User: The target is TsaE, a tRNA threonylcarbamoyladenosine biosynthesis protein from unclassified Candidatus Rokubacteria: MVATAVEIVSPSAESTEAAGERLGATLGPGAVVALTGELGAGKTCFVQGLVRGLGATVRATSPTFVLVNQYSGRVPIHHVDAYRTDSMTELLDLGLLEMVGGEGVTVIEWADKLTPLLPPDAVHVHIAGVGDEPRTITIRS

The starting binder is a nanobody: QLQLVESGGGLVQAGGSMRLSCAASRNLNLFIVGWHRQAPGKQRELVAKISRYWTDYADSVKGRFTISRDNTKNTVYLQMNSLKVEDTAVYYCAADFPLLEQVYWGQGTQVTVSS

Predicted starting complex, target first:
């Protein structure tokens, strides 16, 4: 069985946000988005588009220090950051498994640290590139 | 490249039921798939659409038509109940791929509802 995969070349933060918005328009209850890429690749920029595509009016911000931000769109949106390795216990205590198994949309930055917890039908997004370079956004489902 | 093949159309009496199928040549996980219809002399109109996560219907068919998908067969269905003569049209499957801003169309299947 061939999984759907797409590659988008993004020359700007605006283009990265637009790609996120286009993905967000397709999502709904129970979706999990696993987002990977180096620091500064544009993960939070992609999420800003994603939450707008899900119908949220509040602009997404990085949850690196708070671990989880919540937004309201067509469904509840859980914006999770797994950057810190000691955050797994805190994320589980905050209800990560209930988020992933629930009726909202969960988007996880630095999701490679949480691979065993991801459902098999998660949408995987990888952003390659840093600095002034164009980004290559690979989306797999 | 995505190919779509519609089937299931034909002749049915008013009040009857019919199921249309749209078989895709590949996985539809990132697609929004819709049924559109075009009656003679009219513009093509959206009937129903489905993503992996949600469905949406035109007002004219709510309560009578149900869109669904079978992910293992890469197939989207339109179950049409309580058919009316005004449902007579060529029905087209369309797969919208928003990430690449592309839309793919099938060749259509005729549905004829007789009184």
């Amino acid at each position: 069985m061939v999984a759907t995969a797409v590659e988008i070349v993004s020359p700007s933060a605006e283009s990265t946000e637009a790609a996120g918005e286009r993905l967000g328009a397709t999502l709904g209850p129970g979706a999990v988005v696993a987002l990977t890429g180096e620091l500064g690749a544009g993960k939070t920029c992609f999420v800003q588009g994603l939450v707008r595509g899900l119908g949220a009016t509040v602009r997404a911000t990085s949850p690196t220090f708070v671990l989880v931000n919540q937004y309201s769109g067509r469904v509840p949106i859980h914006h999770v950051d797994a950057y810190r390795t000691d955050s797994m216990t805190e994320l589980l205590d905050l209800g990560l498994l209930e988020m992933v198994g629930g009726e909202g949309v969960t988007v996880i930055e630095w999701a490679d640290k949480l691979t065993p917890l991801l459902p098999p039908d998660a949408v995987h997004v990888h952003i390659a590139g840093v600095g002034d370079e164009p980004r290559t956004i690979t989306i797999r489902s | 490249q995505l190919q779509l093949v519609e089937s299931g159309g034909g002749l049915v009496q008013a009040g009857g039921s019919m199921r249309l199928s749209c078989a895709a040549s590949r996985n539809l996980n990132l697609f929004i798939v819709g049924w559109h219809r075009q009656a003679p002399g009219k513009q093509r109109e959206l009937v129903a659409k489905i993503s992996r996560y949600w469905t949406d219907y035109a007002d004219s068919v709510k309560g009578r038509f149900t869109i669904s998908r079978d992910n293992t067969k890469n197939t989207v269905y339109l179950q049409m109940n309580s058919l009316k003569v005004e449902d007579t049209a060529v029905y087209y499957c369309a797969a919208d791929f928003p990430l690449l801003e592309q839309v793919y169309w099938g060749q259509g299947t005729q549905v004829t509802v007789s009184s």

Where does it sit on the target?

Advisor: It covers a site where a helix bearing target Arg22, Leu23 and Thr26 meets strands bearing Thr4, Val6, Ile8, Ile139 and Ser141. The binder's CDR3 lies across helix and strands, CDR1 reaches target Thr4 and Ser141, and CDR2 meets the helix end and the following loop. Numbering is sequential along each chain, not by an antibody scheme. All the complexes are computed models, and the outcomes are predictions drawn from them, not measurements.

User: The starting design is the baseline. Is the R26N+Y53F candidate a stronger or weaker binder?

Advisor: Neither: it is predicted to be about on par, so the baseline stays. Binder position 26, in CDR1, makes no lasting contact as arginine or asparagine. In CDR2, Phe53 rests against target Leu27, Gly28 and Ala31 just as Tyr53 does, which suggests that this loop has little need for the tyrosine hydroxyl.

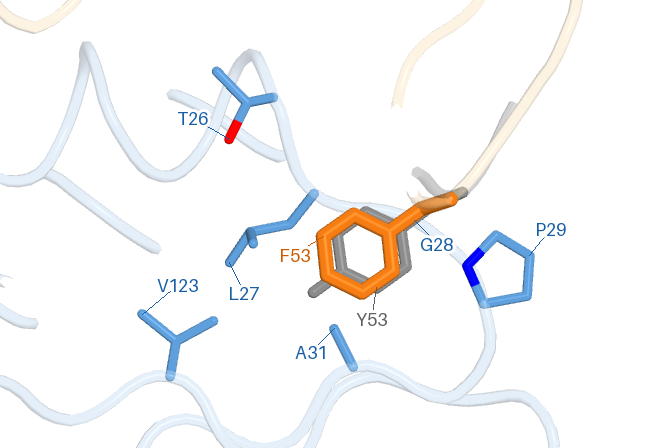
Y53F beside target Leu27, Gly28 and Ala31, with the old side chain gray, the new one orange and target residues blue. Here and below, any dashes link polar atoms that lie close in one sampled model; the text goes by what most predictions agree on, which may be fewer bonds.

User: Does N29D+L99I gain or lose affinity?

Advisor: Predicted affinity is conserved, and neither edit is kept. In CDR1, Asn29 only grazes target Thr4 and Ser141, whereas Asp29 hydrogen-bonds to that serine. In CDR3, Ile99 retains the leucine's contacts with target Ile8, Leu23 and Ile139 and its backbone hydrogen bond to target Arg22, but stops packing against that arginine. This hydrophobic patch seems to accept either isomer, though the edits could offset each other.

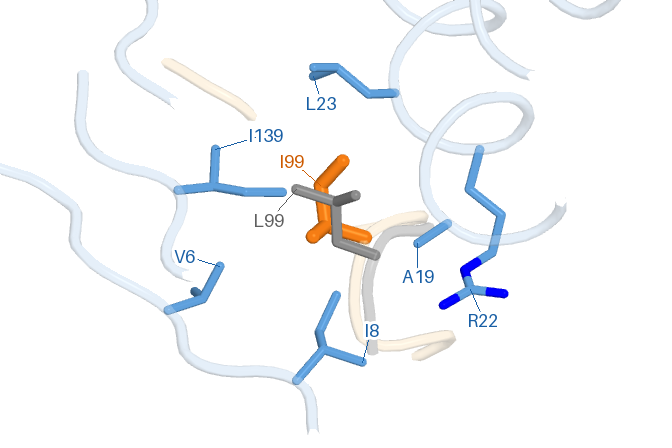
L99I among target Ile8, Arg22, Leu23 and Ile139.

User: Is binding preserved with F97Y+P98W?

Advisor: No, predicted binding is greatly reduced. In the baseline's CDR3, Phe97 lies against target Val6, while Pro98 touches target Thr26 and hydrogen-bonds through its backbone to target Arg22. The candidate has no reliable placement, so its contacts are unknown. Replacing a compact, rigid proline with tryptophan may distort the loop, but the hydroxyl added near the valine could also contribute.

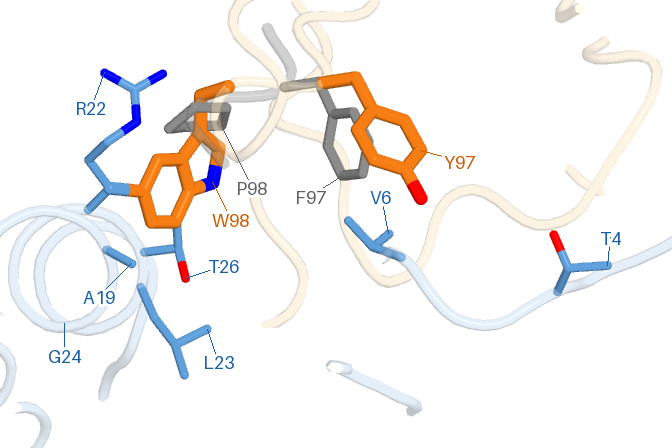
F97Y and P98W with target Val6, Arg22 and Thr26.

User: Should L30I+Y53L count as a gain-of-binding candidate?

Advisor: No, it shows a large predicted loss, and its position on the target is uncertain. Binder Leu30, in CDR1, normally packs against target Thr4 and Ser141, and isoleucine branches closer to the backbone. Binder Leu53 remains hydrophobic but offers the target loop no flat ring. Either change of shape could be responsible.

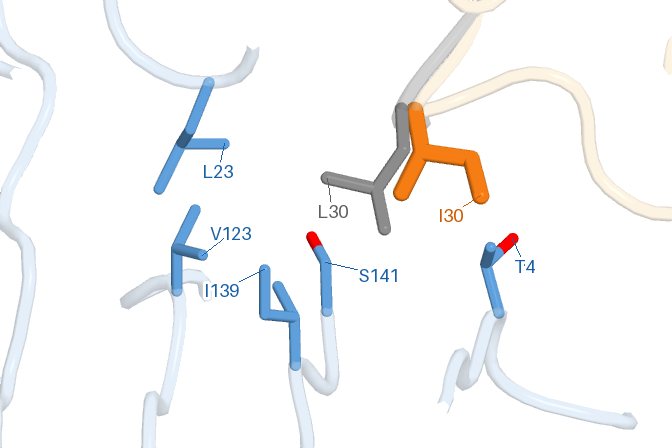
L30I laid onto the earlier design's pose, near target Thr4, Val123 and Ser141.

User: Does Y53V+L99Y bind more strongly or more weakly than the baseline?

Advisor: Much more weakly, by prediction, with no dependable bound structure. Valine may be too short to replace binder Tyr53 against target Leu27, Gly28 and Ala31. Tyrosine also brings bulk and a polar group where binder Leu99 fits among target Ile8, Leu23 and Ile139. The two effects cannot be separated.

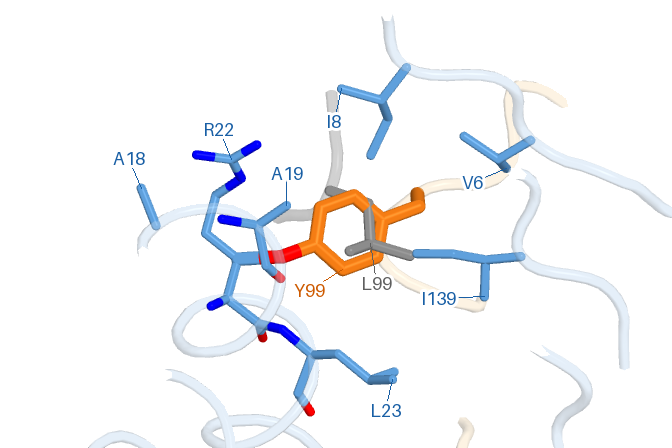
L99Y with target Ile8, Arg22, Leu23 and Ile139.

User: Is affinity gained or lost with N29T+S51A?

Advisor: It is expected to fall sharply, and the new contacts cannot be assigned. Binder Asn29 has only a glancing contact to lose, but Ser51, in CDR2, hydrogen-bonds to the backbone of target Thr26. Alanine lacks the hydroxyl for that bond, a plausible cause, although threonine might also disturb CDR1.

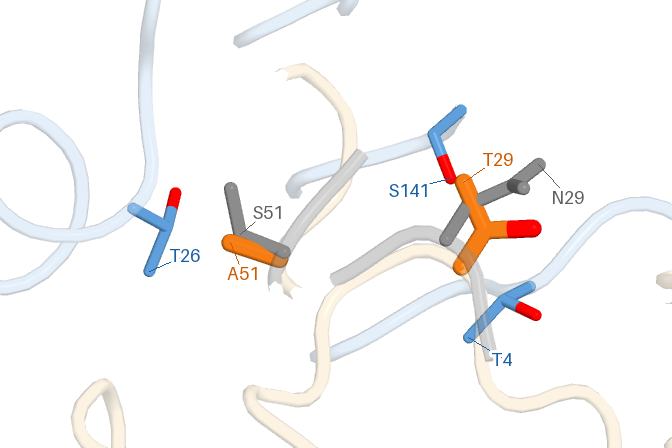
N29T and S51A with target Thr4, Thr26 and Ser141.

User: Does S51T+T55S preserve binding?

Advisor: Predicted binding is preserved and improved, so both edits enter the baseline. Binder Thr51 keeps a hydroxyl and adds a methyl group, yet here it only brushes target Thr26, where serine makes a hydrogen bond. Binder position 55, also in CDR2, has no consistent contact before or after. Nearby, binder Arg52 gains a salt bridge with target Asp121. CDR2 may settle differently, but neither edit can be credited alone.

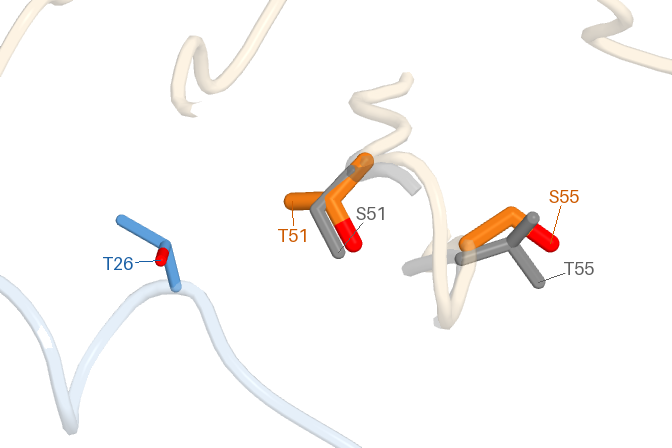
S51T and T55S with target Thr26.

User: Is L30Y a gain-of-binding edit?

Advisor: No, it loses heavily in predicted binding against the new baseline, and no trustworthy pose emerges. Because the edit stands alone, the loss belongs to binder position 30. Leucine fits against target Thr4 and Ser141, and the longer, rigid tyrosine probably cannot be accommodated there.

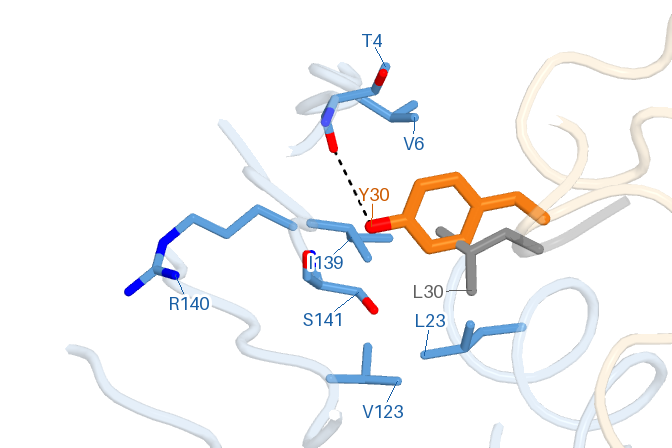
L30Y near target Thr4, Val123, Ile139 and Ser141.

User: Is the Y53W candidate stronger or weaker than the baseline?

Advisor: It is predicted to be about level and is not carried forward. Binder Trp53 keeps the tyrosine's contacts with target Leu27, Gly28 and Ala31 and extends to target Thr26 and Val123. The site evidently has room for a larger aromatic ring, but the wider contact brings no clear benefit.

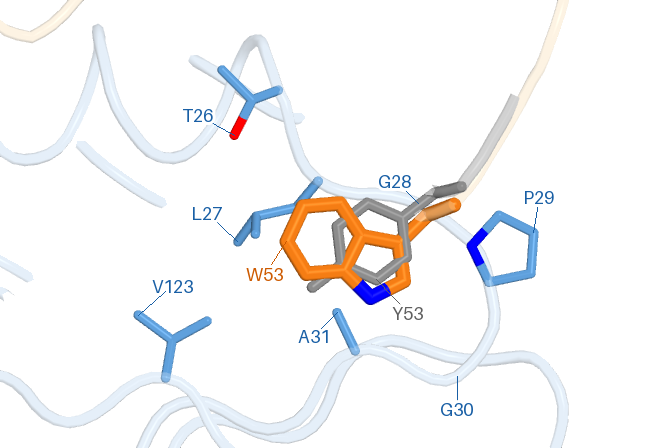
Y53W with target Thr26, Leu27, Gly28, Ala31 and Val123.

User: Does N27R+E101A gain or lose affinity?

Advisor: It loses predicted affinity. Binder Asn27, in CDR1, hydrogen-bonds to target Thr4 and the backbone of target Val2, and arginine trades those bonds for packing against target Met1. In CDR3, Glu101 lies against target Arg22, a contact that the short alanine does not sustain. Both edits give something up, so either could explain the drop.

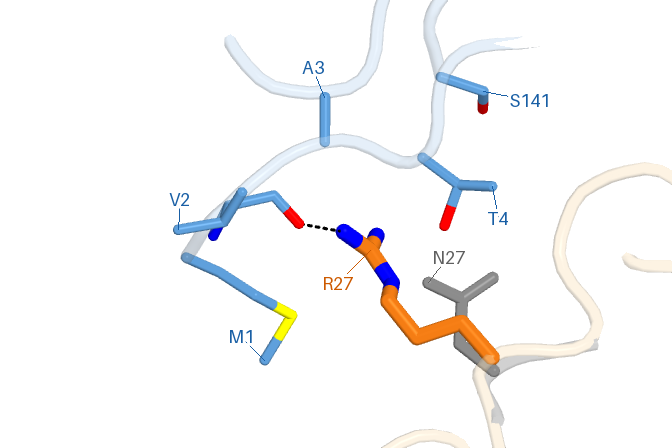
N27R near target Met1, Val2 and Thr4.

User: Is binding maintained in N27L+Y53N?

Advisor: No, it is predicted to be far weaker, and the binder cannot be placed with confidence. A leucine side chain cannot form the hydrogen bonds that binder Asn27 makes to target Val2 and Thr4. At binder position 53, a small polar amide replaces the ring covering the target loop. Both changes may cost something.

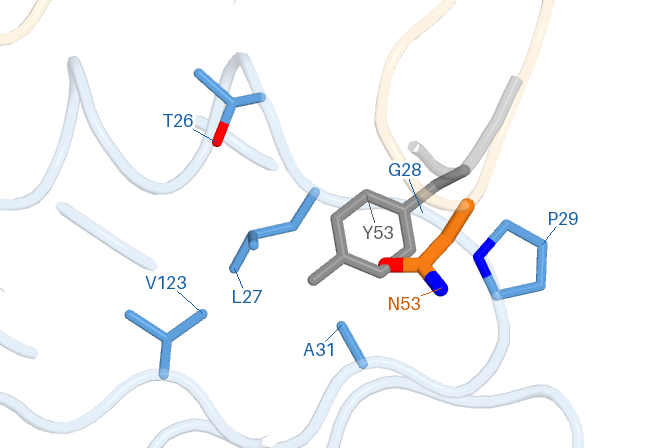
Y53N beside target Leu27, Gly28 and Ala31.

User: Should Y53D+E101D be considered a gain in binding?

Advisor: No, computed binding drops steeply, leaving no credible pose. Binder Asp53 would put a charge against the nonpolar target Leu27, Gly28 and Ala31. Binder Asp101 keeps its charge but has less reach toward target Arg22. Losing the ring is a likely factor, though the paired edit prevents certainty.

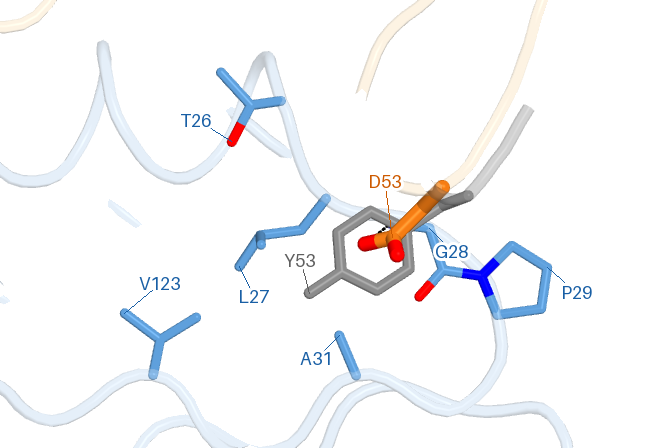
Y53D beside target Leu27, Gly28 and Ala31.

User: Does F31M make a stronger or weaker binder?

Advisor: A stronger one, according to the prediction, and the edit joins the baseline. Neither phenylalanine nor methionine at this CDR1 position stays in contact with the target, so contacts do not explain the gain. The more flexible side chain might help its binder neighbors Leu30 and Ile32 settle, but that is conjecture.

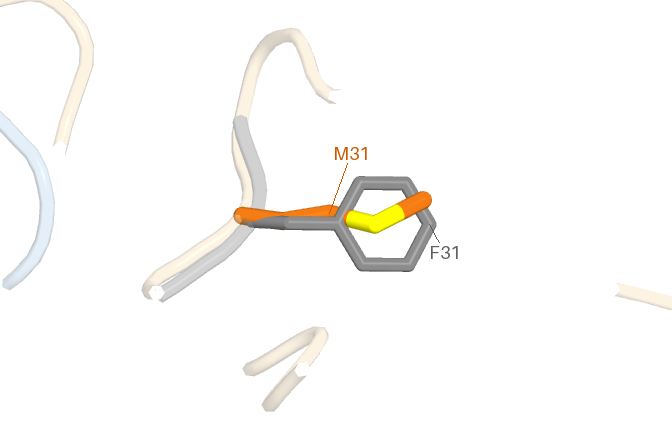
F31M, with no target residue close enough to be drawn.

User: Is affinity gained or lost with R52S+Q102E?

Advisor: The candidate gains predicted affinity and becomes the baseline. Binder Arg52 packs against target Asp121, forms a salt bridge with it, and hydrogen-bonds to its backbone and to target Ser141. Serine keeps none of this, and binder position 102, in CDR3, has no persistent contact in either form. The contacts do not account for the improvement. Holding a long arginine in place may be costly, or the more negative overall charge may help.

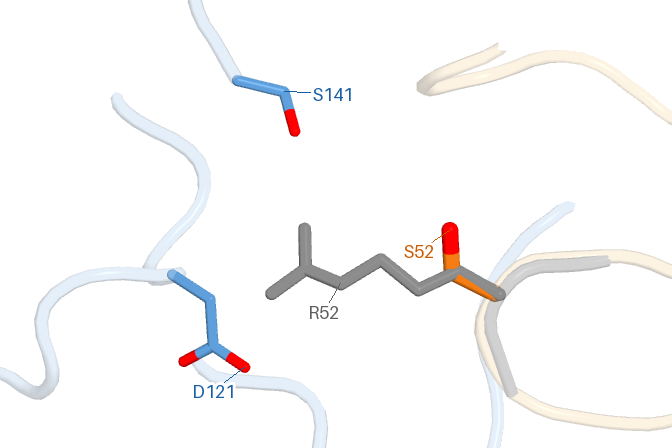
R52S with target Asp121 and Ser141.

User: Is binding preserved with E101Q?

Advisor: Yes, predicted binding is essentially preserved, and the baseline keeps Glu101. Glutamine lies against target Arg22 as glutamate does. Since the two are similar in length, reach seems to matter more here than negative charge.

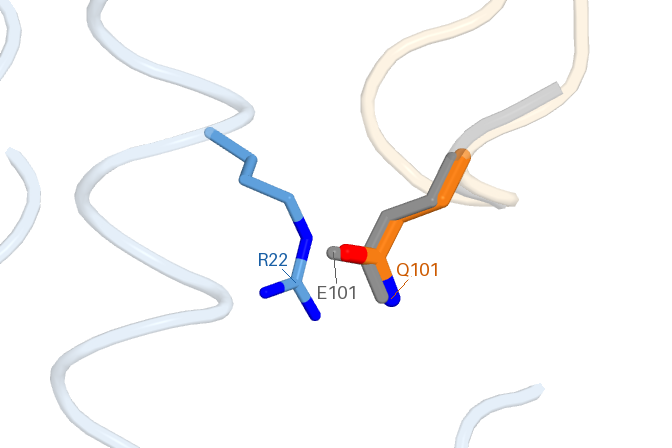
E101Q beside target Arg22.

User: Which design ranks best overall?

Advisor: The one carrying F31M+S51T+R52S+T55S+Q102E, which has a confidently modeled interface and is predicted to bind far better than the start.

Its sequence is: QLQLVESGGGLVQAGGSMRLSCAASRNLNLMIVGWHRQAPGKQRELVAKITSYWSDYADSVKGRFTISRDNTKNTVYLQMNSLKVEDTAVYYCAADFPLLEEVYWGQGTQVTVSS

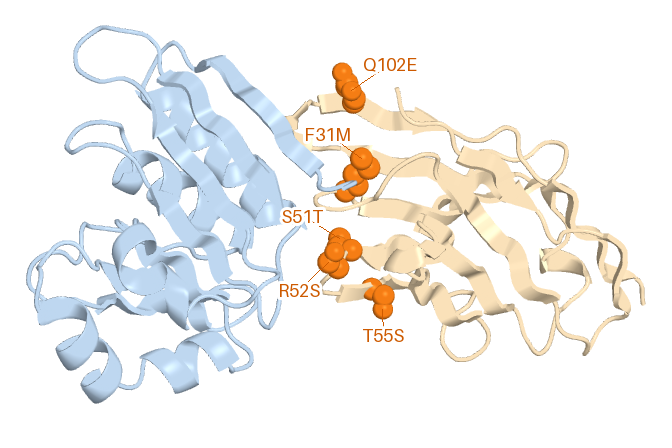
The whole final complex, with the target pale blue, the binder pale orange and side chains that differ from the start as orange spheres.

User: What does this target want from a binder?

Advisor: The predictions favor a hydrophobic CDR3 across the helix and strands. In the best design, binder Leu99 sits among target Val6, Ile8, Arg22, Leu23 and Ile139, and isoleucine appears acceptable in its place. Binder Phe97 and Leu100 cover target Val6, while binder Pro98 meets target Arg22 and Thr26. Glutamate or glutamine serves at binder position 101.

In CDR2, they favor an aromatic residue at 53 against the target loop, with tyrosine, phenylalanine and tryptophan all tolerated. A small hydroxyl-bearing residue appears to suit 51: in the final model, binder Thr51 does hydrogen-bond to the backbone of target Thr26, and binder Trp54 to that of target Leu27. The salt bridge from binder Arg52 is dispensable.

In CDR1, they favor Asn27 for hydrogen bonds to target Val2 and Thr4, Leu30 for packing against target Val123 and Ser141, and methionine over phenylalanine at 31, despite its lack of steady contact.

The clearest thing to avoid in the binder is tyrosine at 30. The predictions also disfavor losing the ring at 53, enlarging 97 to 99, replacing Asn27, removing the hydroxyl at 51 and shortening 101, though each of those warnings rests on paired edits.